The target is a polyhydroxyalkanoic acid system protein from Acidobacteriota, and the binder is a 116-residue nanobody (VHH).

Target sequence: MRGATGTGPVVGLRRMSTLTIEVPTIKGMDDLRETLDAALHEEFPGGMLKWRWEGDVIELWGPGAKGRILREEGQLVGRADLGPPASLMRPVIEKKMTRVLQKVAV

Starting nanobody: QVQLQESGGGLVQAGGSLRLSCVASGRTISDDVVVWFRQAPGKERKFVAAINRRRTEYAESVKGRFTISRDNAKNTVHLQMNSLKPEDTAVYYCHSVDEDGYGNYWGKGTQVTVSS

The two are predicted to dock like this:
Amino acid sequence: MRGATGTGPVVGLRRMSTLTIEVPTIKGMDDLRETLDAALHEEFPGGMLKWRWEGDVIELWGPGAKGRILREEGQLVGRADLGPPASLMRPVIEKKMTRVLQKVAV
Amino acid sequence: QVQLQESGGGLVQAGGSLRLSCVASGRTISDDVVVWFRQAPGKERKFVAAINRRRTEYAESVKGRFTISRDNAKNTVHLQMNSLKPEDTAVYYCHSVDEDGYGNYWGKGTQVTVSS
Repeated sequence: MRGATGTGPVVGLRRMSTLTIEVPTIKGMDDLRETLDAALHEEFPGGMLKWRWEGDVIELWGPGAKGRILREEGQLVGRADLGPPASLMRPVIEKKMTRVLQKVAV
Repeated sequence: QVQLQESGGGLVQAGGSLRLSCVASGRTISDDVVVWFRQAPGKERKFVAAINRRRTEYAESVKGRFTISRDNAKNTVHLQMNSLKPEDTAVYYCHSVDEDGYGNYWGKGTQVTVSS
């Protein structure tokens, strides 16, 4: 059993599927606000993903998912913790969120 | 046109069983992540069970009582619900997301009512 290289059992704190996406951008947060809501609605229709602006950070949540999007110098960053059912969808969520961040960063 | 159609809901006494089906047309869902959600009146939609190509997951409140399964030959996902409780009363929705994340599909829901 090869559990020593990043395959250990998942224990408390919901750390079994941590997702981080970083996309370079020179845009200020005001520019990102205008398009980020639209891109999230386009990519996650149907109301399963919710979000709320907290200053310059978006807090996001959905079934089995909790995360945030924020601007760090030079980058737009999405971070999330994924449990079921979101953890079963990790590749899909990563693709969708990457498309959102890339679209708004242009 | 892609459609998901749930069936198998109804009224059942506590302790009883129901088997829900979600049949897809217009696309093959064998590689999709398929999720059952339920929504009680006035409540948010909650996760029940999910299946992808390799694994299943369950909400804690249904583990040991519900079983999700896939019949790829019939393009169908099932939810076997045993030992039903009044708290399982809800509209049950089938949700399918394609492997590339471009398609999101929802059924119209099927009502499950569990009486004491």

The site on the target comprises the helical residues E42, E43, P85, S87, L88, M89, V92, I93, K96 and R99, together with the loop residues P45, G46, M48, P63 and P84. Numbering runs sequentially along each chain and does not follow an antibody scheme.

All structures and binding outcomes here are computed predictions, not experimental measurements. Each variant is made from, and compared with, the best design so far, called the baseline.

## Variant 1: V35W

Predicted binding after V35W is far weaker. In the starting design, V35 of CDR1 rests against the target's P85, whereas with tryptophan the nanobody cannot be placed reliably on the target. The indole ring is probably too large for this space, and valine stays.

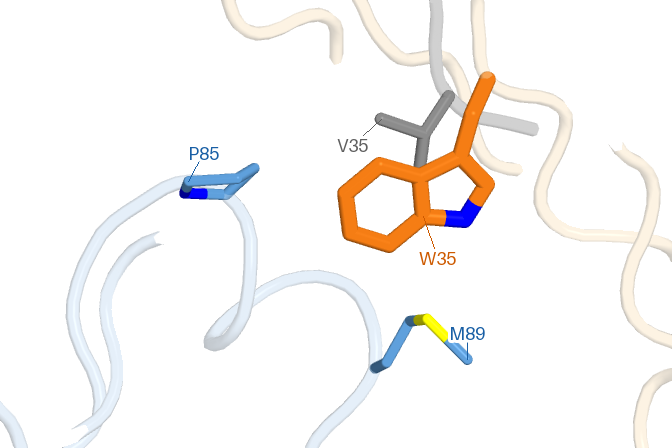
V35W near target P85 and M89, with the old side chain in gray, the new one in orange and target residues in blue. The close-ups each come from a single predicted structure, whose polar contacts are dashed; the text follows the consensus of the predictions, so the two can differ.

## Variant 2: A50M

In silico, the A50M variant's affinity falls sharply relative to the baseline. A50 of CDR2 only grazes the target's P85 and L88, and methionine yields no dependable model of the complex. Light contact need not mean that there is room to fill, so alanine remains.

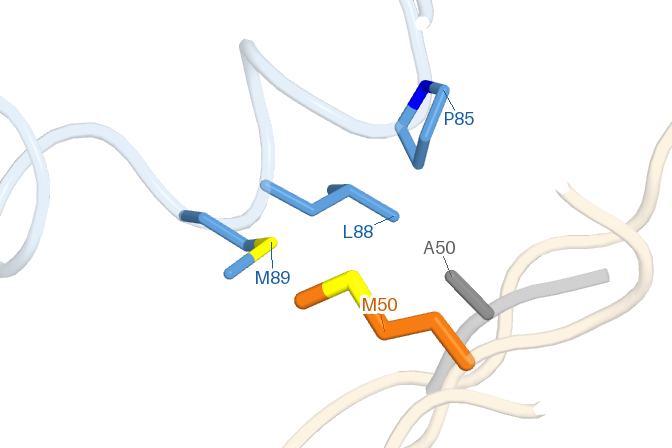
A50M beside target P85, L88 and M89.

## Variant 3: V33L

Of the baseline and the V33L variant, the better predicted binder is the variant. Both side chains at this CDR1 position lie against the target's L88 and M89, but with leucine the nanobody shifts. Its R55 now meets target L88, and its Y102 contacts and hydrogen-bonds to target E43. In exchange, binder N52 draws back from L88, and binder D100 loses its salt bridge to target K95.

The longer nonpolar side chain may help by reseating the whole interface. V33L is carried forward.

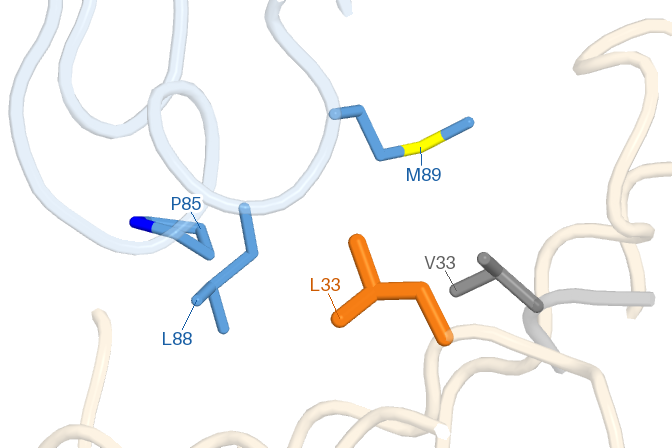
V33L with target P85, L88 and M89.

## Variant 4: E99Q

The expected effect of E99Q on affinity is detrimental. E99 of CDR3 barely reaches the target's V92, and glutamine only brushes M89 and V92, so the contacts do not explain the loss. The negative charge may complement the target's nearby lysines and arginine. Glutamate is retained.

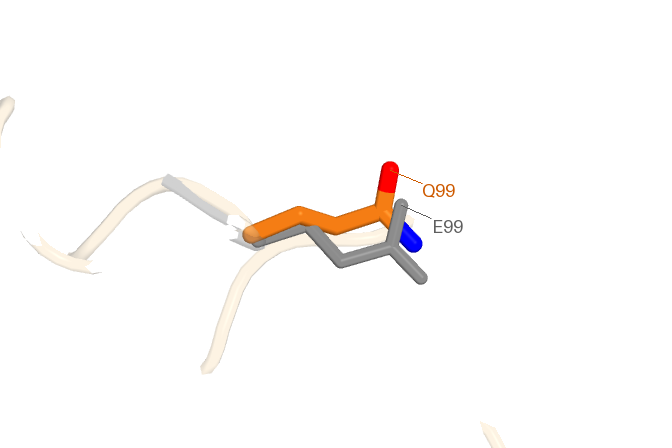
E99Q, with no target residue close enough to be drawn.

## Variant 5: A50L

Swapped into the baseline, A50L severely impairs predicted binding. Alanine's faint contact with target P85 and L88 gives way to a complex with no well-defined arrangement. Leucine is branched where methionine is linear, which suggests that their shared bulk is the problem.

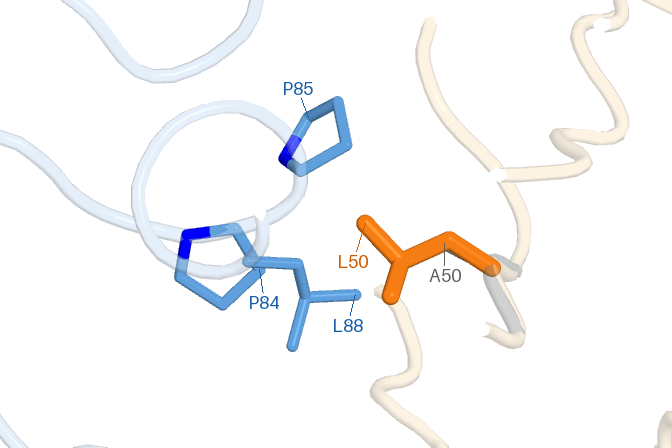
A50L laid onto the earlier design's pose, with target P84, P85 and L88.

## Variant 6: A50F

Modelled binding after A50F is much weaker. With an aromatic ring in place of the methyl group beside target P85 and L88, the nanobody again finds no convincing position. Every larger hydrophobic residue tried here behaves alike, consistent with a tight space, and A50 stays.

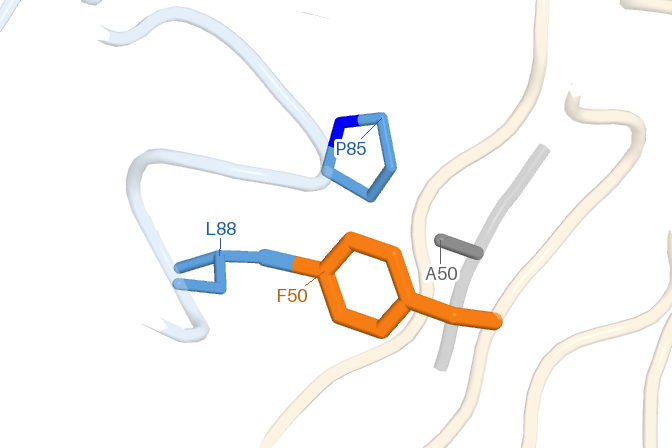
A50F next to target P85 and L88.

## Variant 7: L33K

The L33K variant's computed affinity drops far below that of the baseline. Leucine sits against the target's L88 and M89, while lysine gives no trustworthy bound structure. A likely cause is the cost of taking a charged amine out of water and placing it among nonpolar side chains.

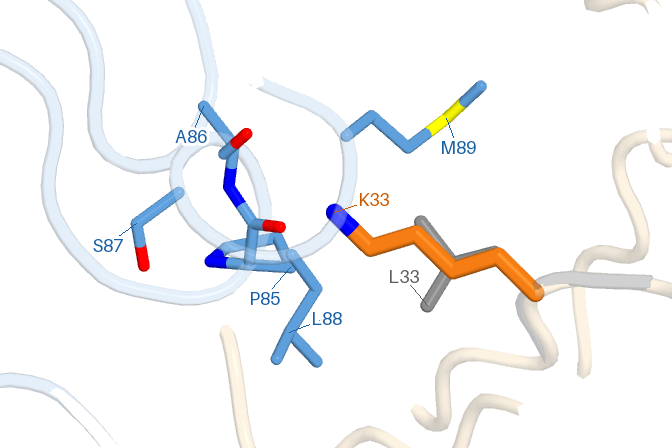
L33K laid onto the earlier design's pose, with target P85, A86, S87, L88 and M89.

## Variant 8: N104D

Between the baseline and the N104D variant, the prediction strongly favors the baseline. N104 of CDR3 hydrogen-bonds to the backbone of target P45, which aspartate scarcely touches. The nanobody moves, and its Y102 loses its hydrogen bond to target E43 and its packing against E43 and K96.

Asparagine can donate a hydrogen bond to a backbone carbonyl, but charged aspartate cannot. That difference plausibly unsettles the neighboring loop residues, and N104 is kept.

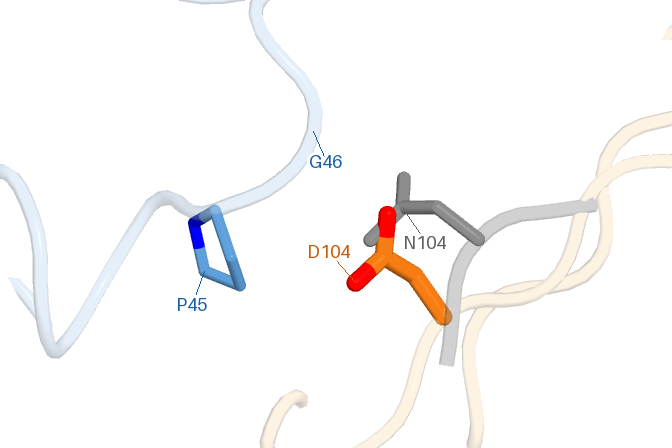
N104D beside target P45 and G46.

## Variant 9: L33H

The predicted effect of L33H is highly detrimental. Without leucine against target L88 and M89, no reliable binding arrangement emerges. Histidine's rigid, polar ring is presumably a poor match for this greasy surface, so the baseline still carries V33L alone.

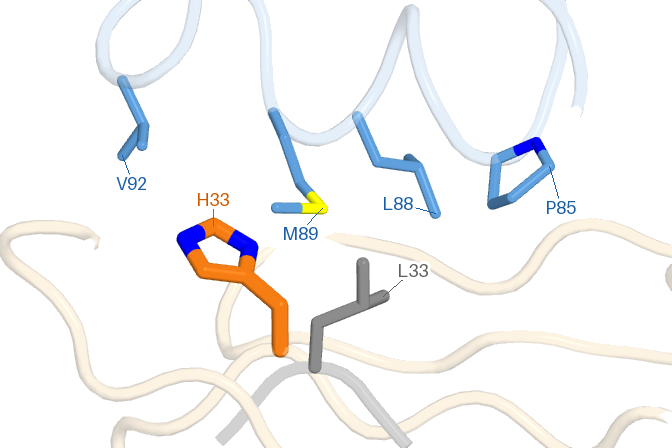
L33H with target P85, L88, M89 and V92.

## Variant 10: G101M

Introduced into the baseline, G101M boosts predicted binding. G101 of CDR3 offers only a backbone hydrogen bond to target K96. Methionine keeps that bond and lays its side chain against the target's M48, M89, V92, I93 and K96. Binder D100 also gains a backbone hydrogen bond to K96, while binder V97 and N104 replace F37 and W106 against target M48.

The flexible, nonpolar side chain appears to fill a hydrophobic hollow that glycine leaves empty. G101M joins V33L in the baseline.

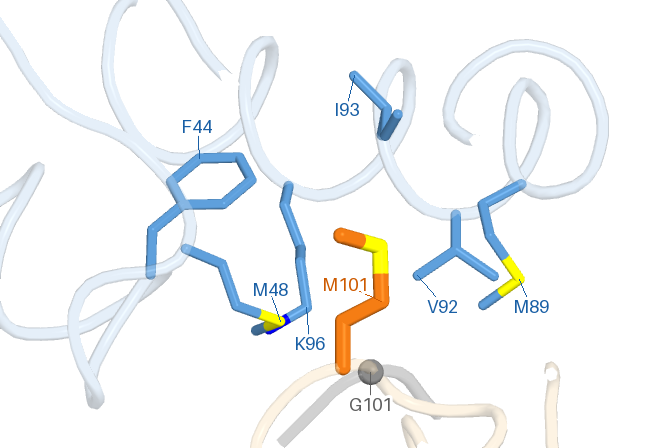
G101M among target F44, M48, M89, V92, I93 and K96.

## Variant 11: N52G

Binding after N52G is predicted to be weaker. N52 of CDR2 lightly touches target L88, and glycine makes no persistent contact. Binder M101 gains contact with target F44, but binder Y102 parts from target K96. Removing the side chain may loosen CDR2, and the substitution is dropped.

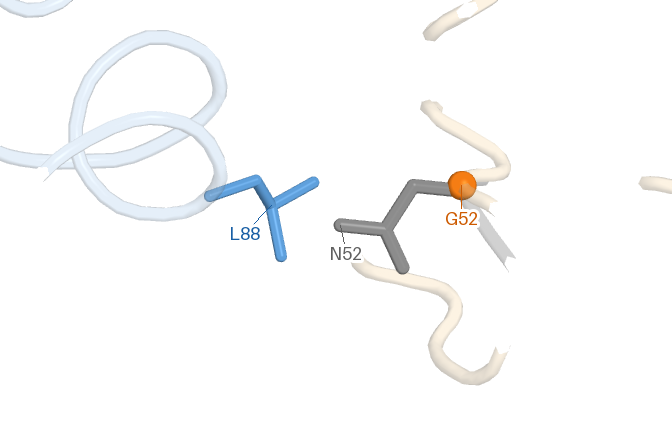
N52G near target L88.

## Variant 12: N104G

In silico, the N104G variant's affinity declines relative to the baseline. N104 now lies against target M48, and glycine offers no lasting contact in its place. Lost packing or a more mobile CDR3 could account for the decline. Asparagine stays.

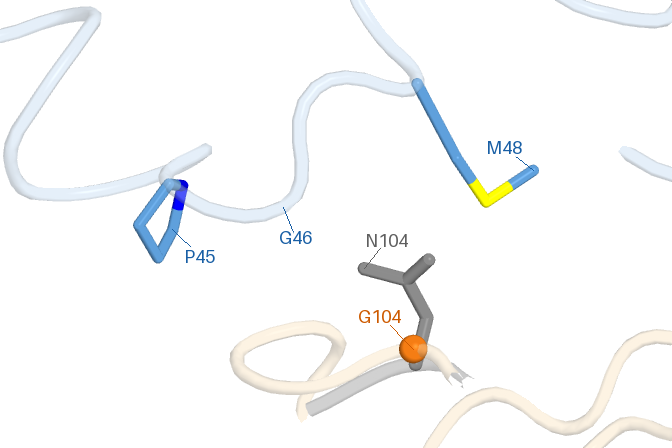
N104G with target P45, G46 and M48.

## Variant 13: N52Y

Of the baseline and the N52Y variant, the variant is expected to bind better. Where asparagine only skims target L88, tyrosine packs against both L88 and M89. Its broad ring probably covers more of the nonpolar patch that binder L33 already engages. The baseline becomes V33L/N52Y/G101M.

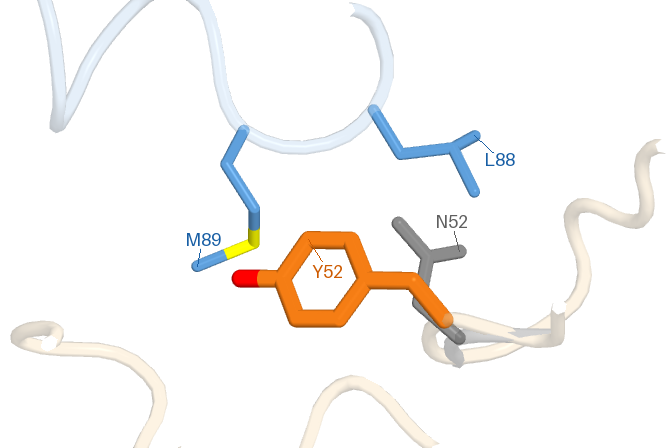
N52Y beside target L88 and M89.

## Variant 14: L33S

The computed effect of L33S on affinity is unfavorable. Serine keeps leucine's contact with target M89 but gives up L88. A small, polar side chain seems to cover too little of this patch, and leucine remains.

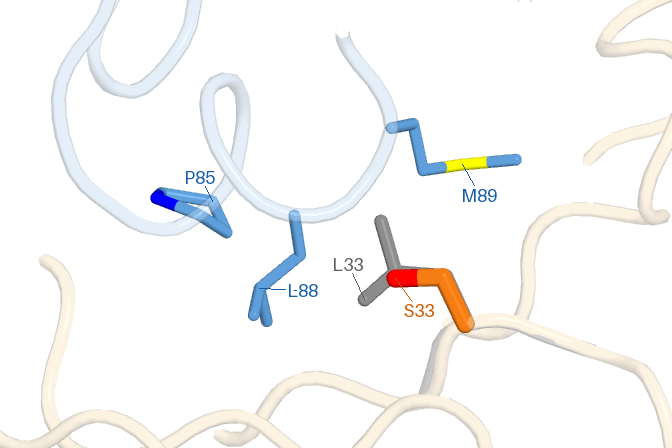
L33S near target P85, L88 and M89.

## Variant 15: L33V

Placed in the baseline, the reversion L33V greatly weakens modelled binding. Valine touches target M89 but no longer L88. Binder Y52 also loses its packing on both residues, although binder M101 gains target F44.

Valine costs more than the smaller serine, so size and hydrophobicity alone cannot explain the result. Its branch close to the backbone may disturb the seating of Y52. L33 is retained.

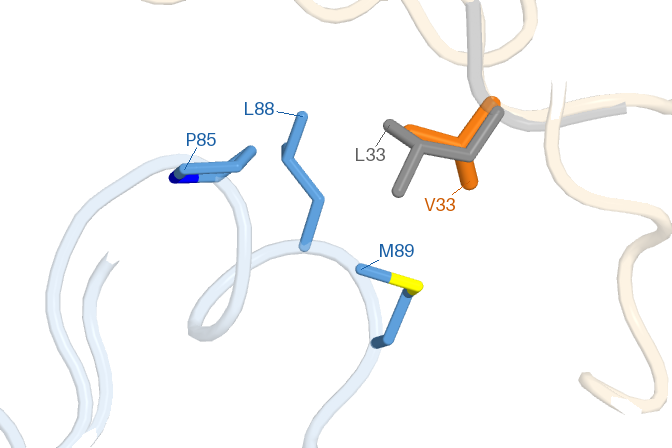
L33V with target P85, L88 and M89.

## Variant 16: E57Y

Predicted binding after E57Y is far weaker. Glutamate and tyrosine at this CDR2 position both rest on target P84 and L88. The variant even adds packing of binder M101 against target F44 and M48, and a hydrogen bond from binder N104 to the backbone of target P45. These contacts leave the loss unexplained, and E57 stays.

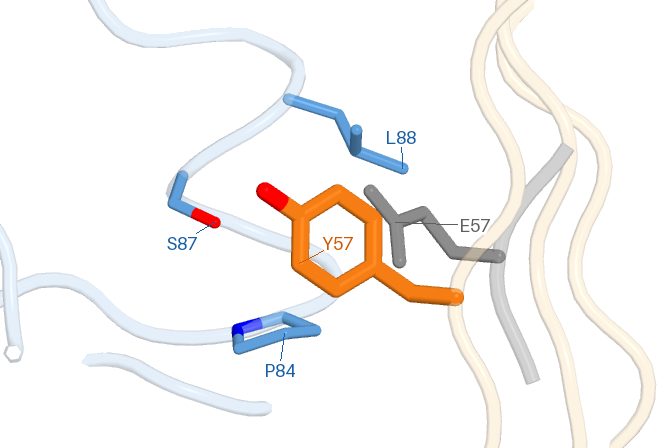
E57Y next to target P84, S87 and L88.

## Variant 17: D100E

In silico, the D100E variant's affinity is about level with the baseline. Glutamate preserves this CDR3 position's backbone hydrogen bond to target K96 and adds a salt bridge to target K95. The costs of desolvating the charges and ordering a longer side chain may cancel the attraction. The baseline is unchanged.

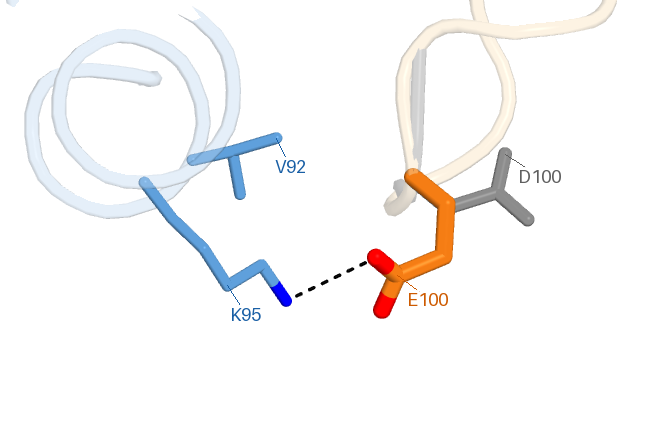
D100E with target V92 and K95.

## The resulting design

The best design overall is V33L/N52Y/G101M. It is predicted to bind far better than the starting nanobody, and its interface is modelled with confidence.

Final sequence: QVQLQESGGGLVQAGGSLRLSCVASGRTISDDLVVWFRQAPGKERKFVAAIYRRRTEYAESVKGRFTISRDNAKNTVHLQMNSLKPEDTAVYYCHSVDEDMYGNYWGKGTQVTVSS

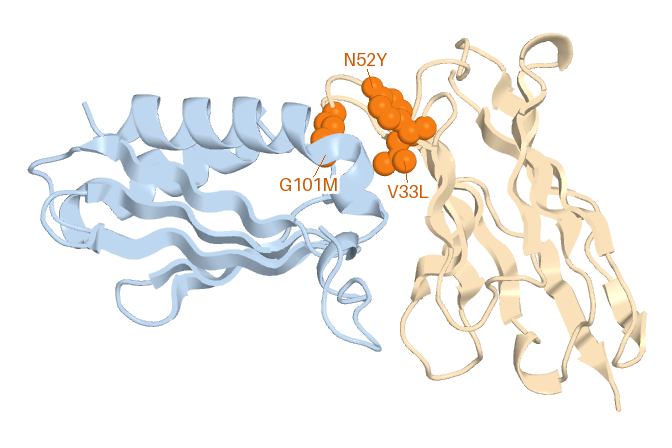
The whole final complex, with the target in pale blue, the binder in pale orange and the side chains that differ from the start as orange spheres.

The predictions favor a binder that covers the target's nonpolar helical surface with well-fitted side chains. Leucine at 33 and tyrosine at 52 share target L88 and M89, while methionine at 101 reaches target M89, V92, I93 and K96. Around them, binder V35, F37 and F47 meet the target's prolines, R55 lies on L88, and E57 lies on P84 and L88. In CDR3, H95 and N104 contact target M48, Y102 hydrogen-bonds to target E43 and R99, and either acidic residue at 100 supplies a backbone hydrogen bond to target K96.

The predictions disfavor bulky residues at binder position 50, tryptophan at 35, polar or charged residues or valine at 33, glycine at 52 or 104, and aspartate at 104. They also favor keeping the binder's glutamates at 57 and 99, although the contacts do not show why.